# A nanobody against a HicA family toxin

A valine on a β-strand offers a hydrophobic foothold among the arginines and lysines of this site. It belongs to the target, a HicA family addiction module toxin from Candidatus Woesebacteria.

Target sequence: MAKLPVITARETLKKLRKSGMVVVRKTGSHFILRGSKGRYASVPMHSRVTLKKGTLKNILKGAQLSADKFKKL

Starting nanobody: QVQLVESGGGLVQAGGSLRLSCAASGSISRFLQMGWYRQAPGKQRELVAVIDSDDLTLYADSVEGRSTISSDNAKNTVYLQLSSLKPEDTAVYYCNAIARSRRNRGELVYYWGQGTQVTVSS

A model of the two together, with the target as the first chain:
Amino acid sequence: MAKLPVITARETLKKLRKSGMVVVRKTGSHFILRGSKGRYASVPMHSRVTLKKGTLKNILKGAQLSADKFKKL
Amino acid sequence: QVQLVESGGGLVQAGGSLRLSCAASGSISRFLQMGWYRQAPGKQRELVAVIDSDDLTLYADSVEGRSTISSDNAKNTVYLQLSSLKPEDTAVYYCNAIARSRRNRGELVYYWGQGTQVTVSS
């Protein structure tokens, strides 16, 4: 499996929207996104630092994206 | 059903500008997001710009600073103003819209237009 990238919440949001997900609500510092086929993500946007790898892993699992596909977005 | 109609494409000199429009018609609920993708010959379709119902926008890096997306939610219409056009912007531009399914509230429905050609000559 390809390594998870070092990436910010803002760039992650950009890639998720490129993949066809849309923001459906904002809760505190989190942007909640949905896509087709039950795709879902919660992206914490309250800082400009890179996402922790565990957080990114959970986002990609919910968005049903591999690390390889995500990097190429 | 829902039909997306693009207009405003054409042939333009490098450095010029175009305004693309996309209007939705048919059985309309408010869209969660509308926007534009493009596909150049031999390349994959790529995002150009999108705007959601809260006016949150996203631009591709290649057009940021040279483009503006806006919406008229009362008319279910989205506009893309492109300026400082380059030959690299030559592509078919597709309107896209995303709405909630009426039958399944957790599902999204994706709509695509037929595309409008933009050709930028040097």
């Amino acid at each position: 499996m390809a390594k998870l990238p070092v990436i910010t919440a803002r760039e992650t949001l950009k890639k998720l929207r490129k993949s066809g997900m849309v923001v459906v609500r904002k809760t505190g510092s989190h942007f909640i996104l949905r896509g087709s086929k039950g795709r879902y993500a919660s992206v914490p946007m309250h800082s400009r630092v890179t996402l922790k790898k565990g957080t990114l892993k959970n986002i990609l699992k919910g968005a049903q994206l591999s690390a390889d596909k995500f990097k190429k977005l | 059903q829902v039909q997306l109609v693009e207009s405003g494409g054409g042939l333009v000199q490098a450095g010029g500008s175009l305004r693309l429009s996309c209007a939705a018609s048919g059985s309309i609920s408010r869209f969660l997001q509308m926007g534009w993708y493009r596909q150049a010959p031999g390349k994959q379709r790529e995002l150009v710009a999108v705007i959601d119902s809260d006016d949150l926008t996203l631009y591709a890096d290649s057009v940021e600073g040279r483009s503006t997306i806006s919406s008229d939610n009362a008319k279910n219409t989205v506009y893309l103003q492109l300026s400082s056009l380059k030959p690299e912007d030559t592509a078919v531009y597709y309107c896209n819209a995303i709405a909630r399914s009426r039958r399944n509230r957790g599902e999204l429905v994706y709509y695509w237009g037929q595309g409008t050609q933009v050709t930028v000559s040097s």

All structures and binding effects here are computed predictions, not measurements. Numbering is sequential along each chain and follows no antibody scheme.

At the start, binder Gln33 and Ile98 rest against that valine, target Val22. CDR2 meets the target's helical Lys14 and Arg17 and its strand residue Lys26, while CDR3 reaches target Arg34 and Gly35. Every substitution is made in the parent, meaning the best binder so far.

## Mutant 1: position 58

Tryptophan in place of Leu58, in CDR2, has a predicted consequence for complex formation: a loss. The leucine lies against target Lys14 and Arg17, whereas the mutant cannot be placed reliably. The indole may be too bulky for this spot on the helix.

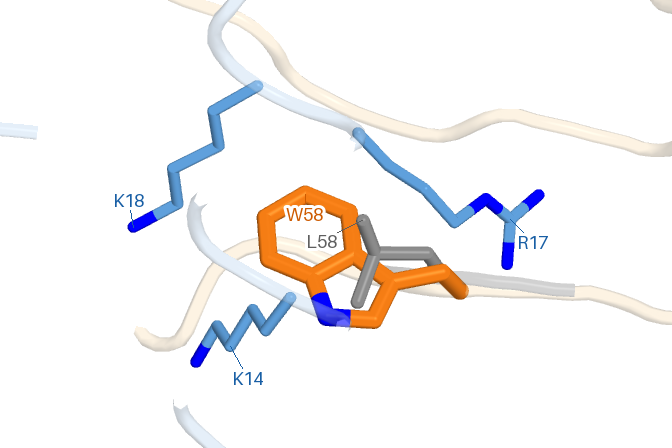
Tryptophan (orange) in place of Leu58 (gray), overlaid on the parent's pose, with target Lys14, Arg17 and Lys18 (blue). Here and below, any dashes link polar atoms that lie close in one sampled model; the description keeps to bonds found in a majority of the models.

## Mutant 2: positions 106 and 108

Aspartate in place of Gly106 and phenylalanine in place of Leu108, both in CDR3, seem favorable to predicted binding. The glycine has no lasting contact, while the aspartate forms a salt bridge with target Arg34. The phenylalanine keeps leucine's contacts with target Arg34 and Gly35 and adds Val22 and Val24. Elsewhere, binder Thr57 gains a backbone hydrogen bond to target Arg17. Either substitution could account for the gain, and both carry forward.

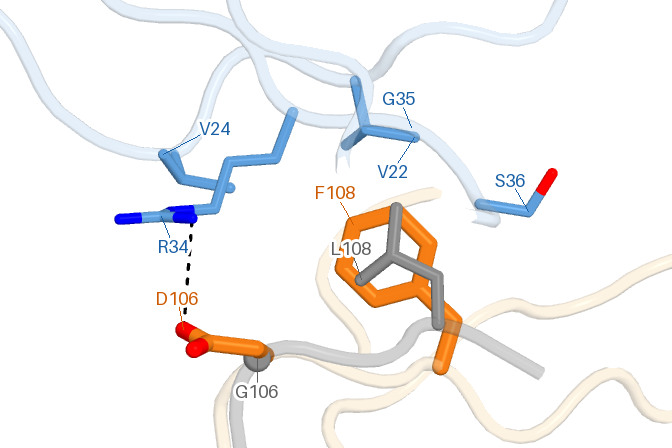
Aspartate in place of Gly106 and phenylalanine in place of Leu108, with target Val22, Val24 and Arg34.

## Mutant 3: position 32

The mutant with threonine in place of Leu32, in CDR1, is predicted to be a far weaker binder than the parent. Leucine touches target Val22, and with threonine no dependable pose emerges. A shorter, more polar side chain probably covers the valine poorly.

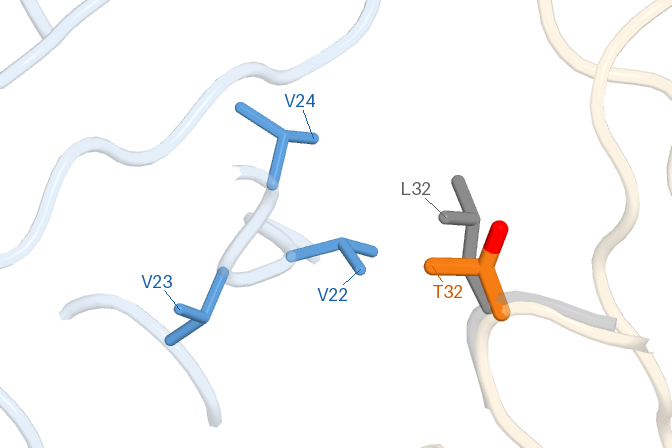
Threonine in place of Leu32, overlaid on the parent's pose, with target Val22, Val23 and Val24.

## Mutant 4: positions 54 and 58

For leucine in place of Asp54 with phenylalanine in place of Leu58, the computed verdict is a loss. In the parent's CDR2, Asp54 pairs with target Lys26, and Leu58 sits against target Lys14, Arg17 and Lys18. The mutant's placement is uncertain, and the two effects cannot be separated.

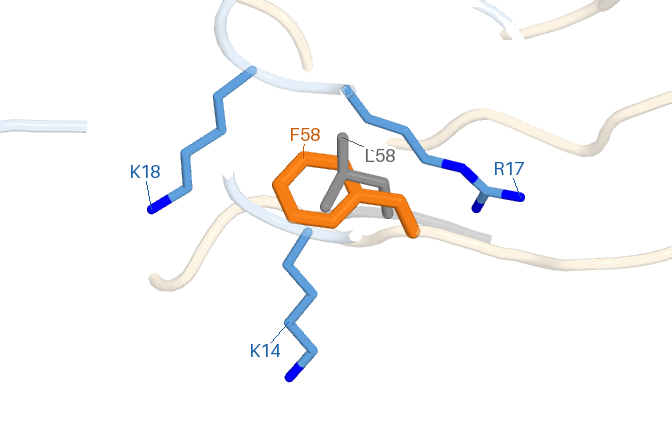
Phenylalanine in place of Leu58, with target Lys14, Arg17 and Lys18.

## Mutant 5: positions 31 and 108

Carrying isoleucine in place of Phe31 and leucine in place of Phe108, the binder is expected to attach more firmly. Neither side chain at CDR1 position 31 makes steady contact, and Leu108 gives up target Val24, so their own contacts do not explain the gain. Elsewhere, binder Gln33 meets target Val22, and binder Tyr110 hydrogen-bonds to the backbone of target Gly20. Binder Arg100 escapes the like charge of target Arg34 and bonds to the target's Val24 backbone. These adjustments may help, and both substitutions enter the parent.

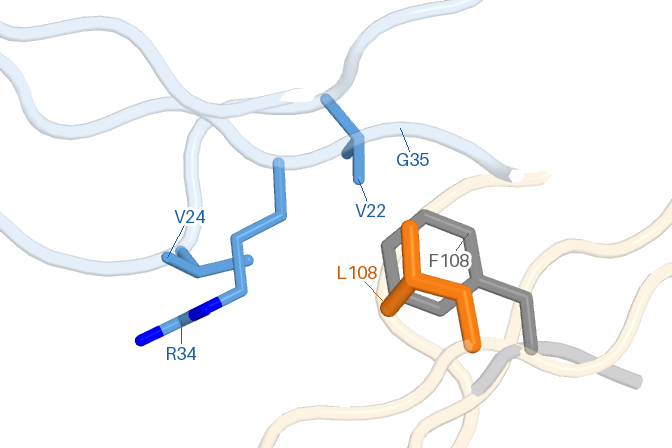
Leucine in place of Phe108, with target Val22, Val24, Arg34 and Gly35.

## Mutant 6: positions 98 and 106

Methionine in place of Ile98 and glutamine in place of Asp106, both in CDR3, bring a large predicted loss in complex formation. Ile98 only grazes target Gly20 and Val22, while Asp106 pairs with target Arg34. The mutant has no convincing pose. Neutral glutamine cannot form that salt bridge, though methionine may also contribute.

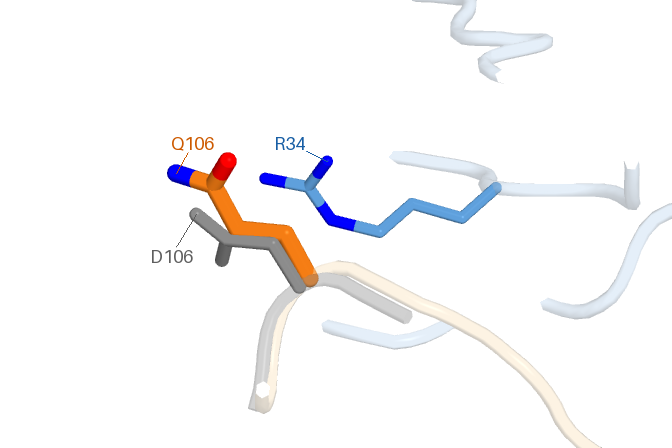
Glutamine in place of Asp106, overlaid on the parent's pose, with target Arg34.

## Mutant 7: positions 59 and 100

Glycine in place of Tyr59 and phenylalanine in place of Arg100 seem highly unfavorable to modelled binding. Tyr59, in CDR2, brushes target Lys18, and Arg100, in CDR3, hydrogen-bonds to the backbone of target Val24. The mutant finds no clear position, perhaps because glycine loosens CDR2, because phenylalanine's ring cannot supply the bond, or both.

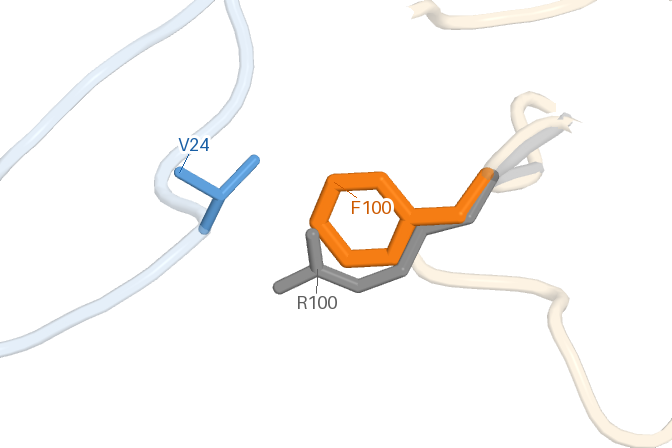
Phenylalanine in place of Arg100, overlaid on the parent's pose, with target Val24.

## Mutant 8: position 58

With arginine in place of Leu58, the nanobody is a weaker predicted binder than the parent. Of leucine's three helix partners, arginine keeps only target Lys18, adding a hydrogen bond to its backbone. The pose shifts: binder Asp52 and Asp54 pair with target Arg17, while Asp54 leaves target Lys26 and binder Leu56 loses its backbone bond to Arg17. The new salt bridges apparently do not compensate.

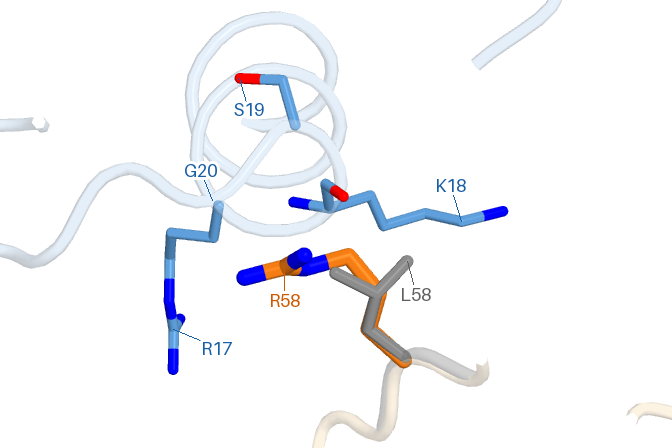
Arginine in place of Leu58, with the parent overlaid on the new pose, beside target Arg17, Lys18, Ser19 and Gly20.

## Mutant 9: position 100

For asparagine in place of Arg100, the computed verdict is a large loss. The parent's arginine bonds to the backbone of target Val24, and the mutant yields no trustworthy complex. Asparagine can also donate hydrogen bonds, but it probably lacks the reach.

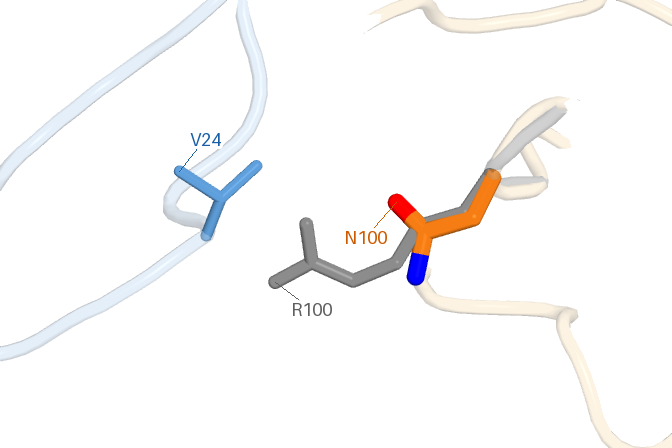
Asparagine in place of Arg100, overlaid on the parent's pose, with target Val24.

## Mutant 10: position 106

Carrying tryptophan in place of Asp106, the binder is expected to attach much less firmly. The acidic partner of target Arg34 is gone, and the pose is unresolved. As with glutamine, the missing charge is a likely cause, although bulk may matter here too.

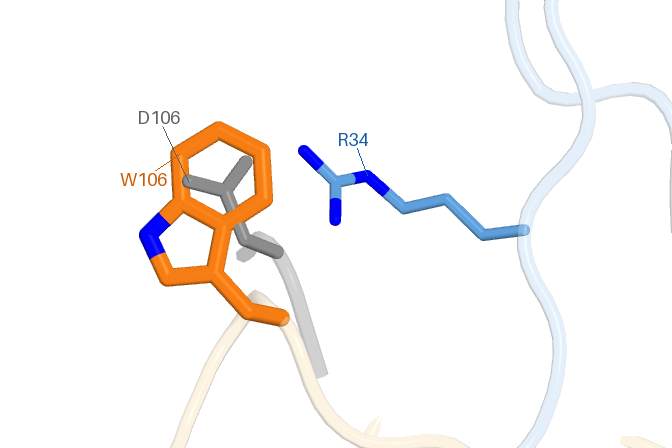
Tryptophan in place of Asp106, with target Arg34.

## Mutant 11: position 54

Phenylalanine in place of Asp54 brings a predicted gain in complex formation. The salt bridge to target Lys26 gives way to packing along target Val23, Val24, Arg25 and Lys26. Binder Asp52 now pairs with target Arg17, binder Leu56 moves its packing from Arg17 to target Phe31, and binder Leu32 reaches target Val24. A broad ring against the strand appears to be worth more than the charge pair. Phe54 joins the parent.

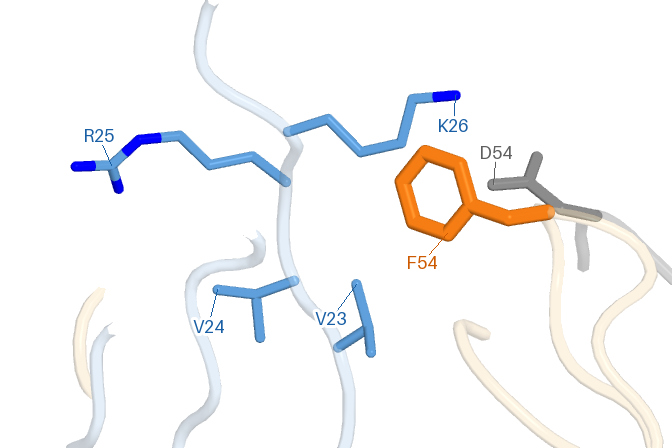
Phenylalanine in place of Asp54, with target Val23, Val24, Arg25 and Lys26.

## Mutant 12: positions 54 and 56

Glycine in place of Phe54 and phenylalanine in place of Leu56, both in CDR2, appear strongly unfavorable to predicted binding. Glycine forfeits the packing along the strand. Phe56 keeps the backbone bond to target Arg17 but loses leucine's contact with target Phe31. Either loss could be responsible.

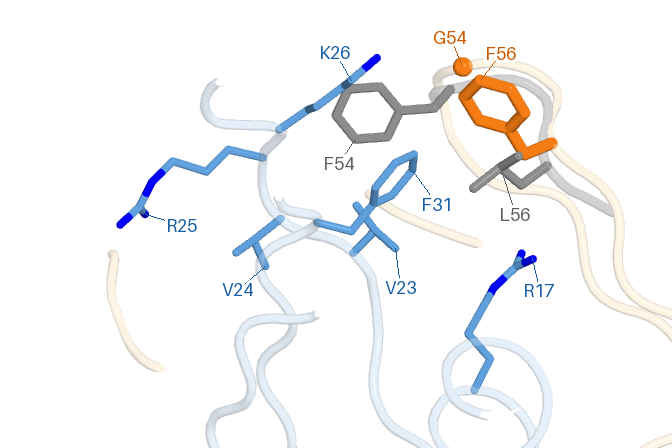
Glycine in place of Phe54 and phenylalanine in place of Leu56, with target Arg17, Val23 through Lys26, and Phe31.

## Mutant 13: position 58

The mutant with tyrosine in place of Leu58 is modelled as a far weaker binder than the parent. Tyrosine keeps target Lys18 but loses Lys14 and Arg17, and binder Thr57 loses its backbone bond to Arg17. Like the other rings tried here, it probably fits the helix poorly.

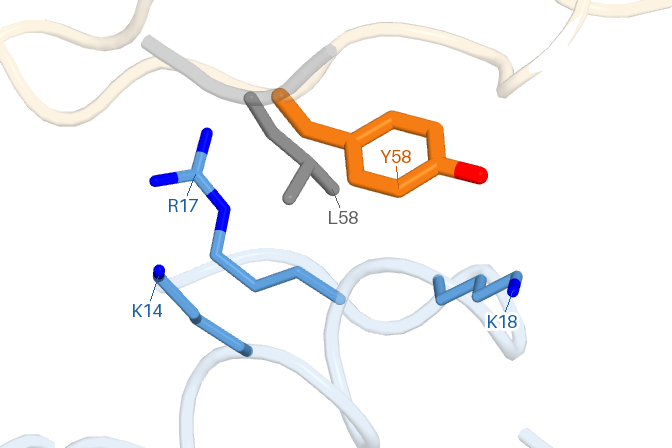
Tyrosine in place of Leu58, with target Lys14, Arg17 and Lys18.

## Mutant 14: position 58

For isoleucine in place of Leu58, the predicted verdict is a loss. Both side chains touch target Lys14, Arg17 and Lys18, yet binder Thr57 again loses its bond to Arg17. Branching closer to the backbone may disturb this neighbor, suggesting that shape matters as well as hydrophobicity.

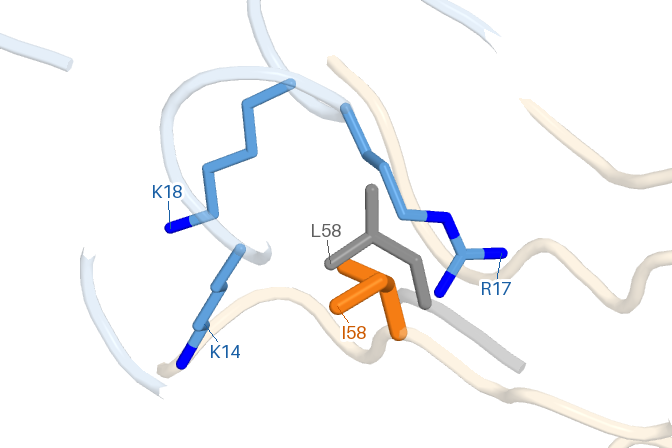
Isoleucine in place of Leu58, with target Lys14, Arg17 and Lys18.

## Mutant 15: position 108

Carrying phenylalanine in place of Leu108, the binder is expected to hold the target more firmly. The ring retains target Val22 and Arg34 and trades Gly35 for Val24, plausibly covering more hydrophobic surface. Mutant 5 gains with the reverse substitution, so either Ile31 drives that result or the preference depends on the surrounding residues. Phe108 is kept.

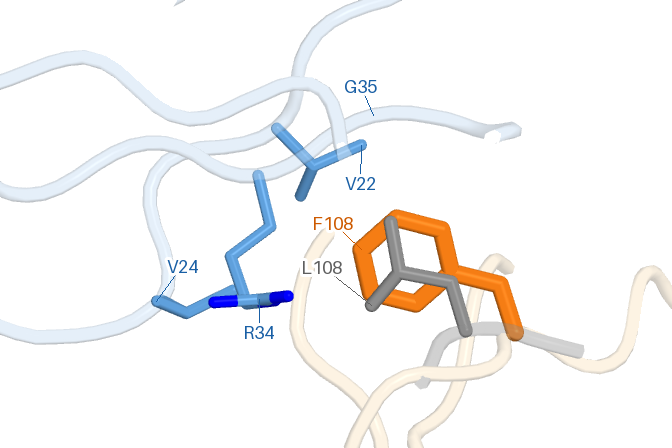
Phenylalanine in place of Leu108, with target Val22, Val24, Arg34 and Gly35.

## Mutant 16: position 98

Tyrosine in place of Ile98 brings a large computed loss in complex formation. Both residues contact target Val22, but binder Leu32 and Phe108 now lose that valine, and binder Asp106 loses its salt bridge with target Arg34. The larger ring probably crowds its neighbors, outweighing contacts regained by binder Gln33 and Tyr110.

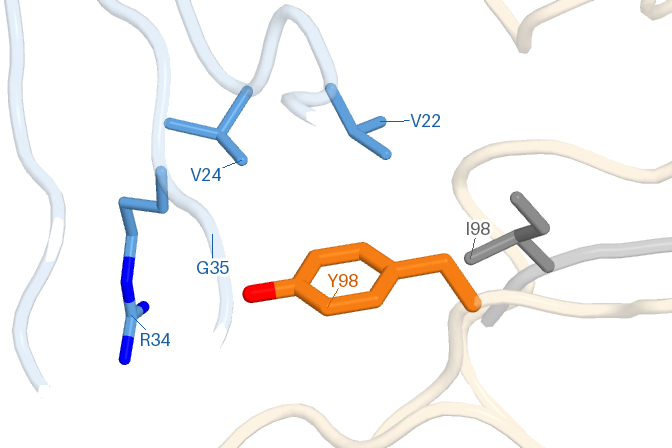
Tyrosine in place of Ile98, with target Val22, Val24, Arg34 and Gly35.

## What the target wants from a binder

The best design is mutant 15, which differs from the start by Ile31, Phe54, Asp106 and Phe108. It is predicted to bind far better than the starting nanobody, and its interface is modelled with confidence.

Final sequence: QVQLVESGGGLVQAGGSLRLSCAASGSISRILQMGWYRQAPGKQRELVAVIDSFDLTLYADSVEGRSTISSDNAKNTVYLQLSSLKPEDTAVYYCNAIARSRRNRDEFVYYWGQGTQVTVSS

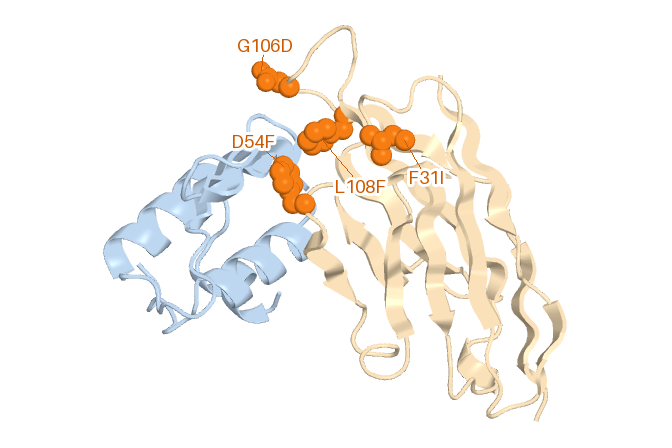
The final complex, with the target pale blue, the binder pale orange and side chains that differ from the start as orange spheres.

The predictions favor hydrophobic cover for the target's strands. Binder Leu32 and Ile98 supply aliphatic contacts to target Val22, binder Phe108 spans target Val22 and Val24, and binder Phe54 lies along target Val23 through Lys26. Against the helix, they favor leucine at binder position 58 over every alternative tried.

Around this packing, they favor an acid at binder position 106 for target Arg34 and a long hydrogen-bond donor, arginine, at 100 for the target's Val24 backbone. Target Arg17 is held by a salt bridge from binder Asp52 and backbone bonds from Leu56 and Thr57.

The modelled results argue against rings, arginine or isoleucine at binder position 58, small polar residues at 32 or 100, tyrosine at 98, removing the charge at 106, and combining glycine at 54 with phenylalanine at 56.